The starting design is an antibody Fv modeled against the penicillinase repressor of Bombilactobacillus. Every structure and outcome here is computed, so effects on binding are estimates that no experiment has tested.

Target sequence: MKRLTRRETDIMHVLWNATEALSARDIAQANPEISQNTIQSLIKKLLDENFIKVDGFKSTGTIYTRKFVPNISEQEYFFTTVSKKSFQKYLTAFITDNNNARELQDLKTKVNKRLKELQ

Starting design: VH: QVQLVQSGGGLVQPGGSLRVSCAASGFTFTNYLMDWVRQAPGKGFEWVGRSIGPNDDFTTEYAASVRGRFTISRHTSEDLLYLELNTVKTEDTAVYFCARIPEPPDDEEDIVPYLDIWGQGTMVTVSS VL: DIQMTQSPSSVSASVGDRVIITCRASQGISNYLAWYQQKPGRAPRLLIYDASSLQSGVPSRFSGRGSGTEFTLTINSLQPEDFATYYCQQANNKALTFGGGTKVEIK

Predicted complex (target, then binder):
């Protein structure tokens, strides 16, 4: 799996947090530090690398524009760059060193919910 | 290799129905607008309609001459584009082409409907 | 609907000739015009888009010009494989329309 650049990661975070497919213009509005031409180039790279896909079109008369969604989840990408063994190690350290009982109780609740779903 | 391979077609009586199929390969089918265009024997081209996308809430567009009689659809898991011709008339006799509208040029967002890849064509003959 | 008028309807030419085909739109279409080549029994091939942009793989002897309502396709030094019918197509409206075609024949 290709490792994303900082600018590519910024675009992917906008898409991972979106509740709907976004156009290039929508993505540019969420990343005002990146020029429109650069946004177009980054979208092309992300499409070619299958990080995003087209999921709809917007029409204004005869002109169409594409709308994009992620093709890989944030979790899936995270686990291509961080091994499961390393993640478990960090999780163990986070729990062991955590003095916030509410935070630990929230984690326990989520684990129990998932275990119940697997029954 | 990018290509469109058509199948179906043939002879149909006026008022009948027929389906023409178009199989896409070598590109991500759902990323593209797709058109149907027809050419009557010895004549030029007439645009038939457009499939904007395979997913829910995508609209299709039809030429006035076929609206209400023809249906364009996709089978996305098989990369297939369909044209269903219903209530056909003798003036529907033509070679039917599926065609792809390309991605916009680099550094552009806007799609203009040019037809960069064409299927080989499928003959439909409407005759008693 | 935008009407597209091509002229001439046919032209007889020899290998090496310069051939010019004209396409006229019934209303302004900016540069939203394509040119296609079709040989008998075959699907069309996109040659030119945006009035003057050459499609990948198309020989440089093909060129397009124009904007608004008047457009030309030029074949500079006709080759044996260029004997075909040529069509213009506007993309200014949702409903695409095509010219009537220009048949380029061997003299």
């Amino acid at each position: 799996m290709k490792r994303l650049t900082r600018r590519e990661t910024d675009i992917m975070h906008v898409l991972w947090n979106a509740t709907e497919a976004l156009s290039a213009r929508d993505i540019a509005q969420a990343n005002p530090e990146i020029s429109q031409n650069t946004i177009q180039s980054l979208i092309k790279k992300l499409l070619d690398e299958n990080f995003i896909k087209v999921d709809g079109f917007k029409s204004t008369g005869t002109i169409y524009t594409r709308k994009f969604v992620p093709n890989i989840s944030e979790q899936e990408y995270f686990f291509t760059t961080v091994s499961k063994k390393s993640f478990q190690k960090y999780l163990t350290a986070f729990i062991t060193d955590n003095n916030n009982a509410r935070e630990l109780q929230d984690l326990k609740t989520k684990v129990n919910k998932r275990l119940k779903e697997l029954q | 290799q990018v290509q469109l391979v058509q199948s179906g077609g043939g002879l149909v009586q006026p008022g009948g129905s027929l389906r023409v199929s178009c199989a896409a390969s070598g590109f991500t089918f759902t990323n593209y607008l797709m058109d149907w265009v027809r050419q009557a024997p010895g004549k030029g081209f007439e645009w038939v309609g457009r499939s904007i996308g395979p997913n829910d809430d995508f609209t299709t567009e039809y030429a006035a001459s076929v609206r209400g009689r023809f249906t364009i659809s996709r089978h996305t898991s098989e990369d297939l584009l369909y044209l269903e011709l219903n209530t056909v008339k003798t003036e529907d006799t033509a070679v039917y082409f599926c065609a792809r509208i390309p991605e916009p040029p680099d550094d552009e967002e806007d799609i203009v409907p040019y037809l960069d890849i064409w299927g080989q064509g499928t003959m439909v003959t409407v005759s008693s | 609907d935008i009407q597209m008028t091509q002229s001439p309807s046919s032209v007889s030419a020899s290998v090496g000739d310069r051939v010019i085909i004209t396409c006229r739109a019934s209303q302004g279409i900016s540069n939203y015009l394509a040119w296609y080549q079709q040989k008998p029994g075959r699907a069309p091939r996109l040659l030119i888009y945006d009035a003057s942009s050459l499609q990948s793989g198309v020989p440089s002897r093909f060129s397009g010009r124009g904007s608004g309502t008047e457009f030309t396709l030029t074949i500079n030094s006709l080759q044996p494989e260029d004997f075909a019918t040529y069509y213009c197509q506007q993309a200014n409206n949702k409903a695409l329309t095509f010219g009537g075609g220009t048949k380029v024949e061997i003299k």

Numbering runs sequentially along each chain. Heavy Leu33, Arg50, Ile52 and Ile111 gather around target Tyr64, which lies in a strand region with Phe57, Ile63 and Arg66. Acidic residues of CDR-H3 pair with target Arg66 and with Arg25 and Lys44 in the helices. The light chain reaches target Ile63 through Tyr32 and the Thr62 loop through Asn92. Each mutant is compared with the template, the best design up to that point.

What does heavy E108Q do, at a CDR-H3 glutamate that only grazes target Gln40? The mutant ranks about level with the template, which stays. Gln108 grazes the same residue, and light Lys94 gains a hydrogen bond to target Ser59. The charge at this peripheral position seems to matter little.

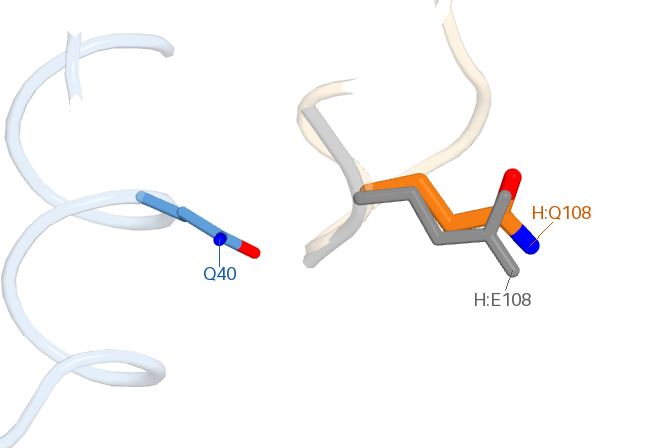
Heavy E108Q beside target Gln40, with the old side chain gray, the new one orange and target residues blue. Here and below, any dashes link polar atoms that lie close in one sampled model; the description keeps to bonds found in a majority of the models.

Heavy Ile111 in CDR-H3 packs against target Phe57, Tyr64 and Arg66 and shares a backbone hydrogen bond with Tyr64, so how does I111D fare? It scores far below the template and cannot be placed reliably on the target. Despite the nearby arginine, a carboxylate is probably costly to bury against two aromatic rings.

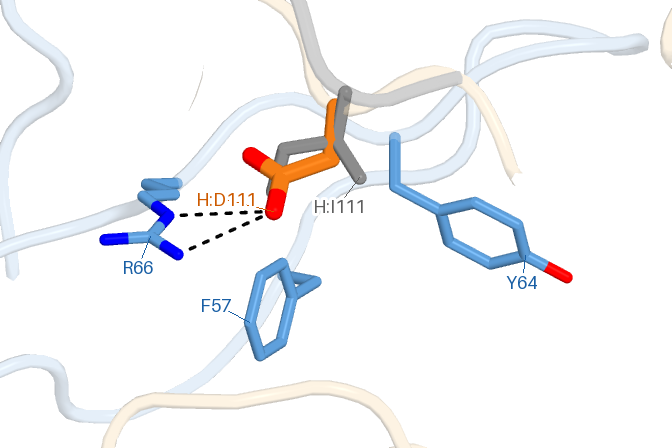
Heavy I111D with target Phe57, Tyr64 and Arg66.

What follows from heavy I52V/P104F, where Ile52 in CDR-H2 lies against target Phe57 and Tyr64, and Pro104 in CDR-H3 against Arg66? The pair ranks worse, and its pose is uncertain. Valine may fill less space, or losing proline may loosen the loop, but the effects cannot be separated.

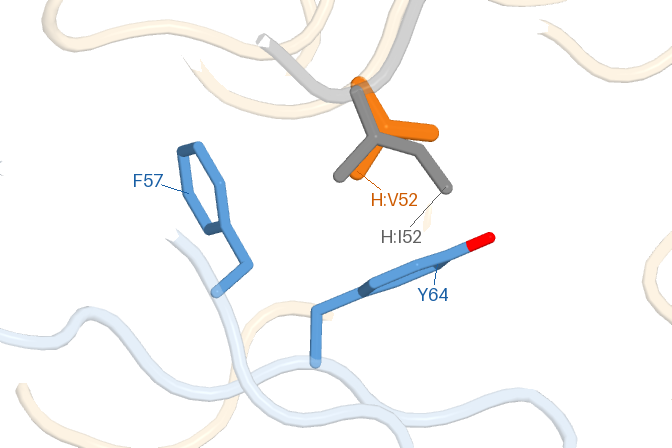
Heavy I52V with target Phe57 and Tyr64.

Heavy Phe58 in CDR-H2 rests on target Gly56, heavy Glu109 in CDR-H3 contacts Ala24 and Thr65 and forms a salt bridge with Arg25, and light Asn92 in CDR-L3 has a backbone hydrogen bond to Thr62. Where does heavy F58K/E109T with light N92Y land? Below the template, with no dependable pose. Threonine cannot form the salt bridge, which is one plausible cause, though either other replacement could contribute.

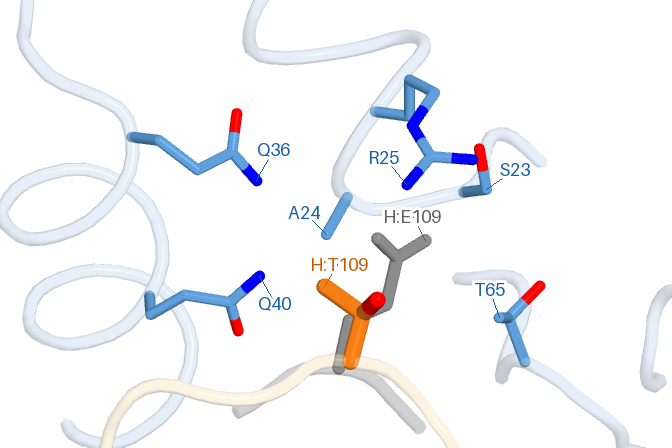
Heavy E109T with target residues including Ala24, Arg25 and Thr65.

How does heavy I52M/N55D/E108Y compare, given that Ile52 packs on target Phe57 and Tyr64, Asn55 in CDR-H2 skims target Asp55, and Glu108 skims Gln40? It ranks far worse, and its placement is unresolved. Two neighboring aspartates might repel, and methionine might fit the aromatic pair poorly, but no single cause is established.

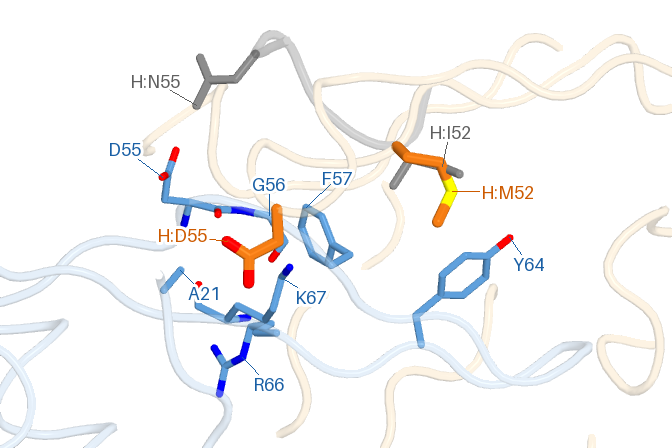
Heavy N55D and I52M, laid onto the template's pose, with target residues including Asp55, Phe57 and Tyr64.

Light Asn93 in CDR-L3 makes only slight contact with target Thr62, so what comes of N93S? This mutant scores above the template and takes its place. Ser93 touches Thr62 just as lightly, and light Asn92 loses its hydrogen bond to that residue. The contacts do not explain the gain.

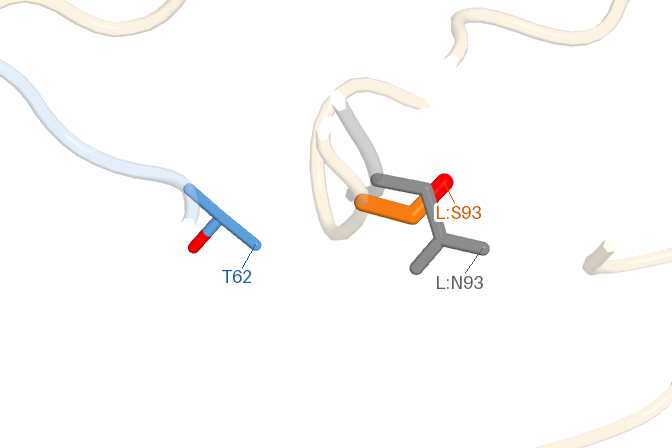
Light N93S beside target Thr62.

What happens with heavy N31Y/G53N, when Asn31 in CDR-H1 packs on target Val54 and hydrogen-bonds to its backbone, and Gly53 in CDR-H2 brushes Phe57? The mutant ranks better, and both replacements are carried forward. Tyr31 gives up the hydrogen bond but spreads across target Leu47, Lys53 and Val54. Asn53 still only brushes Phe57, which heavy Ile52 no longer packs against. The ring's wider nonpolar contact is a likely benefit, although Asn53 may share the credit.

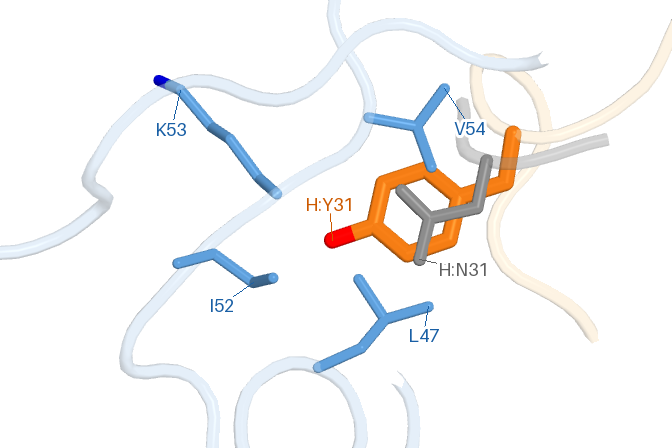
Heavy N31Y with target Leu47, Ile52, Lys53 and Val54.

In this template, heavy Phe58 lies against target Phe57, Lys58, Ser59 and Tyr64, while Asp107 and Glu108 in CDR-H3 graze Gln40. How does heavy F58K/D107L/E108K rank? It ranks better and becomes the template. Heavy Lys58 has no lasting target contact, Leu107 packs on target Asn37, and Lys108 still grazes Gln40. The new helix contact or the loop's reduced negative charge may help, but neither is isolated. Phenylalanine at heavy 58 appears dispensable here.

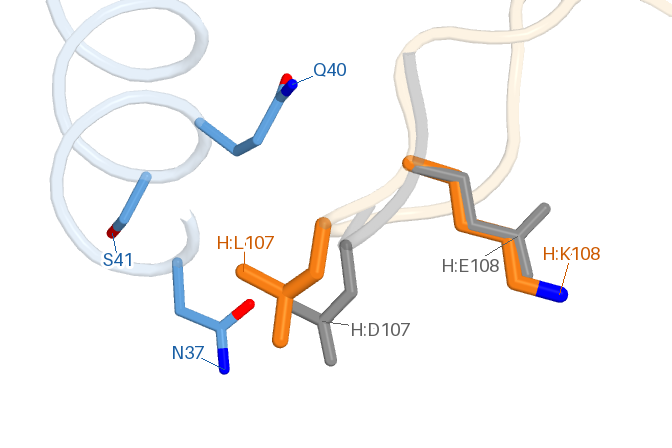
Heavy D107L and E108K with target Asn37, Gln40 and Ser41.

Heavy Leu33 in CDR-H1 and Ile111 both press on target Phe57 and Tyr64, with Ile111 also meeting Arg66 and the Tyr64 backbone. What is the effect of L33E/I111L? The score falls far below the template's, and no trustworthy pose emerges. Leucine keeps position 111 hydrophobic, so the charge at 33 is the likelier cause, though a change in shape at 111 could also matter.

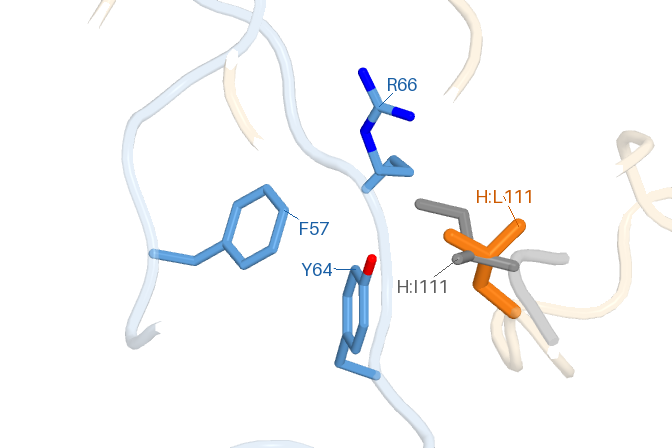
Heavy I111L with target Phe57, Tyr64 and Arg66.

And heavy I111F alone, at that same isoleucine against target Phe57, Tyr64 and Arg66? It scores about the same, so isoleucine stays. Phe111 keeps both aromatic contacts and the backbone hydrogen bond, and trades Arg66 for Thr65. Heavy Asp110 gains a salt bridge with target Arg25 and heavy Pro113 meets Tyr64, while heavy Arg50 stops packing on Tyr64 and light Tyr32 leaves Ile63. The site seems to accept a larger hydrophobic group, with gains and losses roughly canceling.

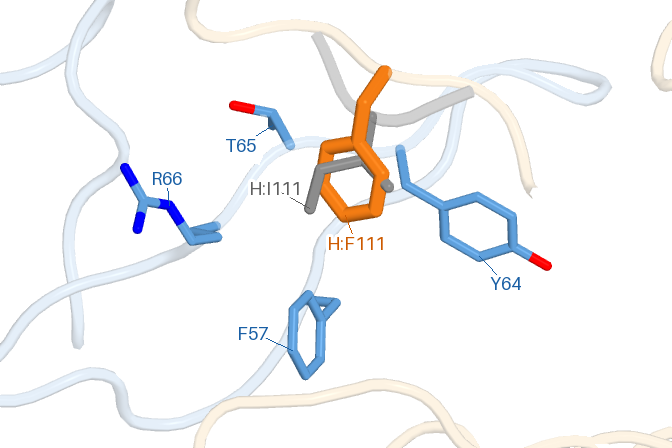
Heavy I111F with target Phe57, Tyr64, Thr65 and Arg66.

What about heavy L33D by itself, replacing the leucine that lies on target Phe57 and Tyr64? The mutant ranks far worse and has no reliable placement. An acid here is enough to cause a large drop, probably because it swaps nonpolar packing for a buried charge. That also fits the result with glutamate.

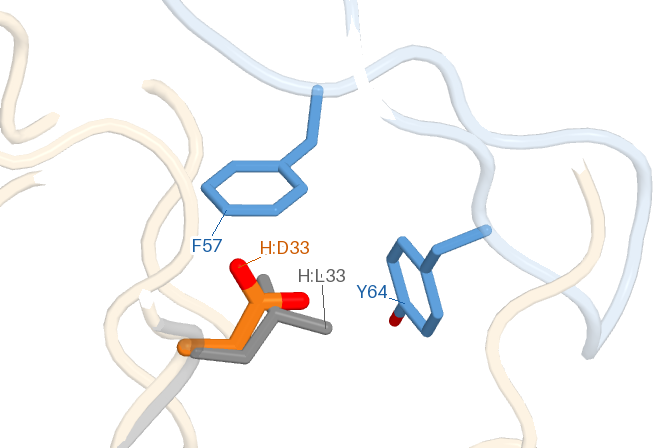
Heavy L33D, laid onto the template's pose, with target Phe57 and Tyr64.

Heavy Tyr31 covers target Leu47, Lys53 and Val54, and Ile52 touches Tyr64, so where does Y31L/I52V stand? It scores below the template. Leu31 reaches only Val54, Val52 keeps Tyr64, and heavy Val112 picks up target Ile63. The smaller footprint at 31 is a plausible reason, but I52V has now appeared in two mutants that rank worse and cannot be ruled out.

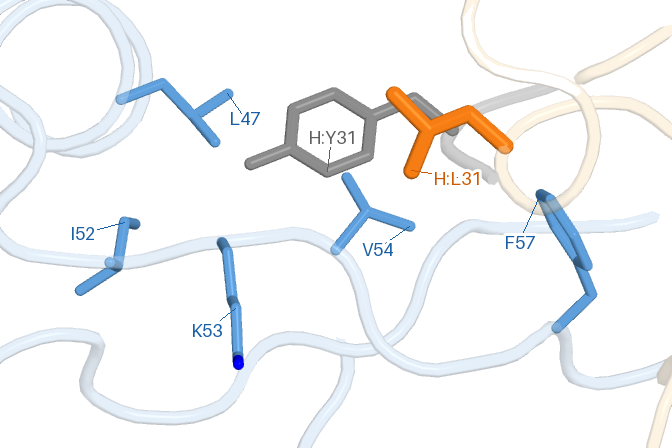
Heavy Y31L with target residues including Leu47, Lys53 and Val54.

How does heavy D110P affect the design, at a CDR-H3 aspartate resting on target Ile63? The result ranks far worse than the template. Pro110 still meets Ile63, but heavy Pro104 loses its packing on target Arg66, as does Glu109 on Arg25. Heavy Leu107 shifts from Asn37 to Ile43 and Lys44, and Asn53 meets Gly56. Proline's constrained backbone may reshape the loop, and the lost charge could also count.

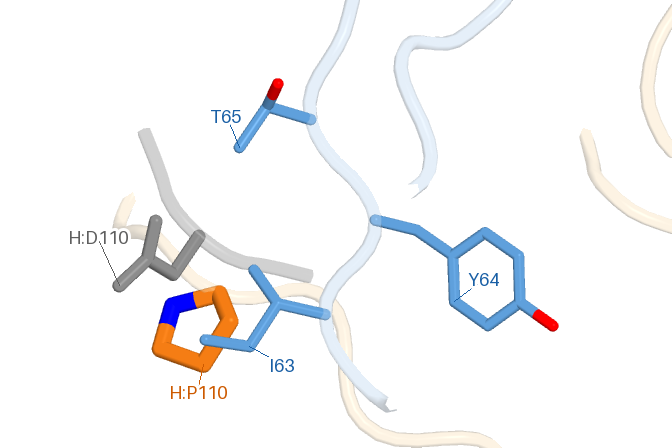
Heavy D110P with target Ile63, Tyr64 and Thr65.

Heavy Glu109 contacts target Ala24 and Thr65 and pairs with Arg25, whereas light Ser93 skims Thr62. What does heavy E109G with light S93R bring? A score below the template's. Gly109 only grazes target Gln40, Tyr64, Thr65 and Arg66, and light Arg93 skims Thr62, to which light Asn92 regains its hydrogen bond. Heavy Pro104, Asp106 and Leu107 lose their packing on Arg66, Lys44 and Asn37. As with threonine, losing the salt bridge may be responsible, though Glu109 is never replaced alone.

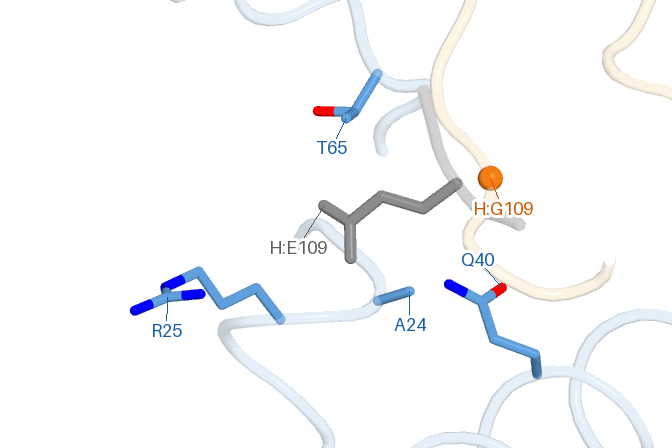
Heavy E109G with target Ala24, Arg25, Gln40 and Thr65.

The best design overall carries heavy N31Y/G53N/F58K/D107L/E108K and light N93S. It ranks far better than the start, and its interface is predicted with moderate confidence. In this model, heavy Asn53 hydrogen-bonds to the backbone of target Phe57.

Final design: VH: QVQLVQSGGGLVQPGGSLRVSCAASGFTFTYYLMDWVRQAPGKGFEWVGRSINPNDDKTTEYAASVRGRFTISRHTSEDLLYLELNTVKTEDTAVYFCARIPEPPDLKEDIVPYLDIWGQGTMVTVSS VL: DIQMTQSPSSVSASVGDRVIITCRASQGISNYLAWYQQKPGRAPRLLIYDASSLQSGVPSRFSGRGSGTEFTLTINSLQPEDFATYYCQQANSKALTFGGGTKVEIK

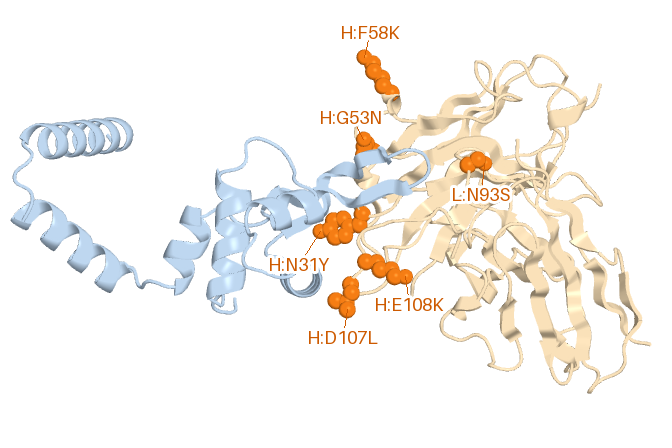
The final complex, with the target pale blue, the binder pale orange and side chains that differ from the start as orange spheres.

The predictions favor hydrophobic cover over target Phe57 and Tyr64: leucine at heavy 33, isoleucine or phenylalanine at heavy 111 with its backbone hydrogen bond, and Arg50 and Ile52 alongside. Around that center, they favor heavy Glu103 and Glu109 opposite target Arg66 and Arg25, and a broad ring at heavy 31 over Leu47, Lys53 and Val54. Serine is preferred to asparagine at light 93, while heavy 108 tolerates varied polar side chains. The clearest things to avoid are an acid at heavy 33 or 111 and proline at heavy 110. On weaker evidence, the models also disfavor shrinking heavy 31, 52 or 109.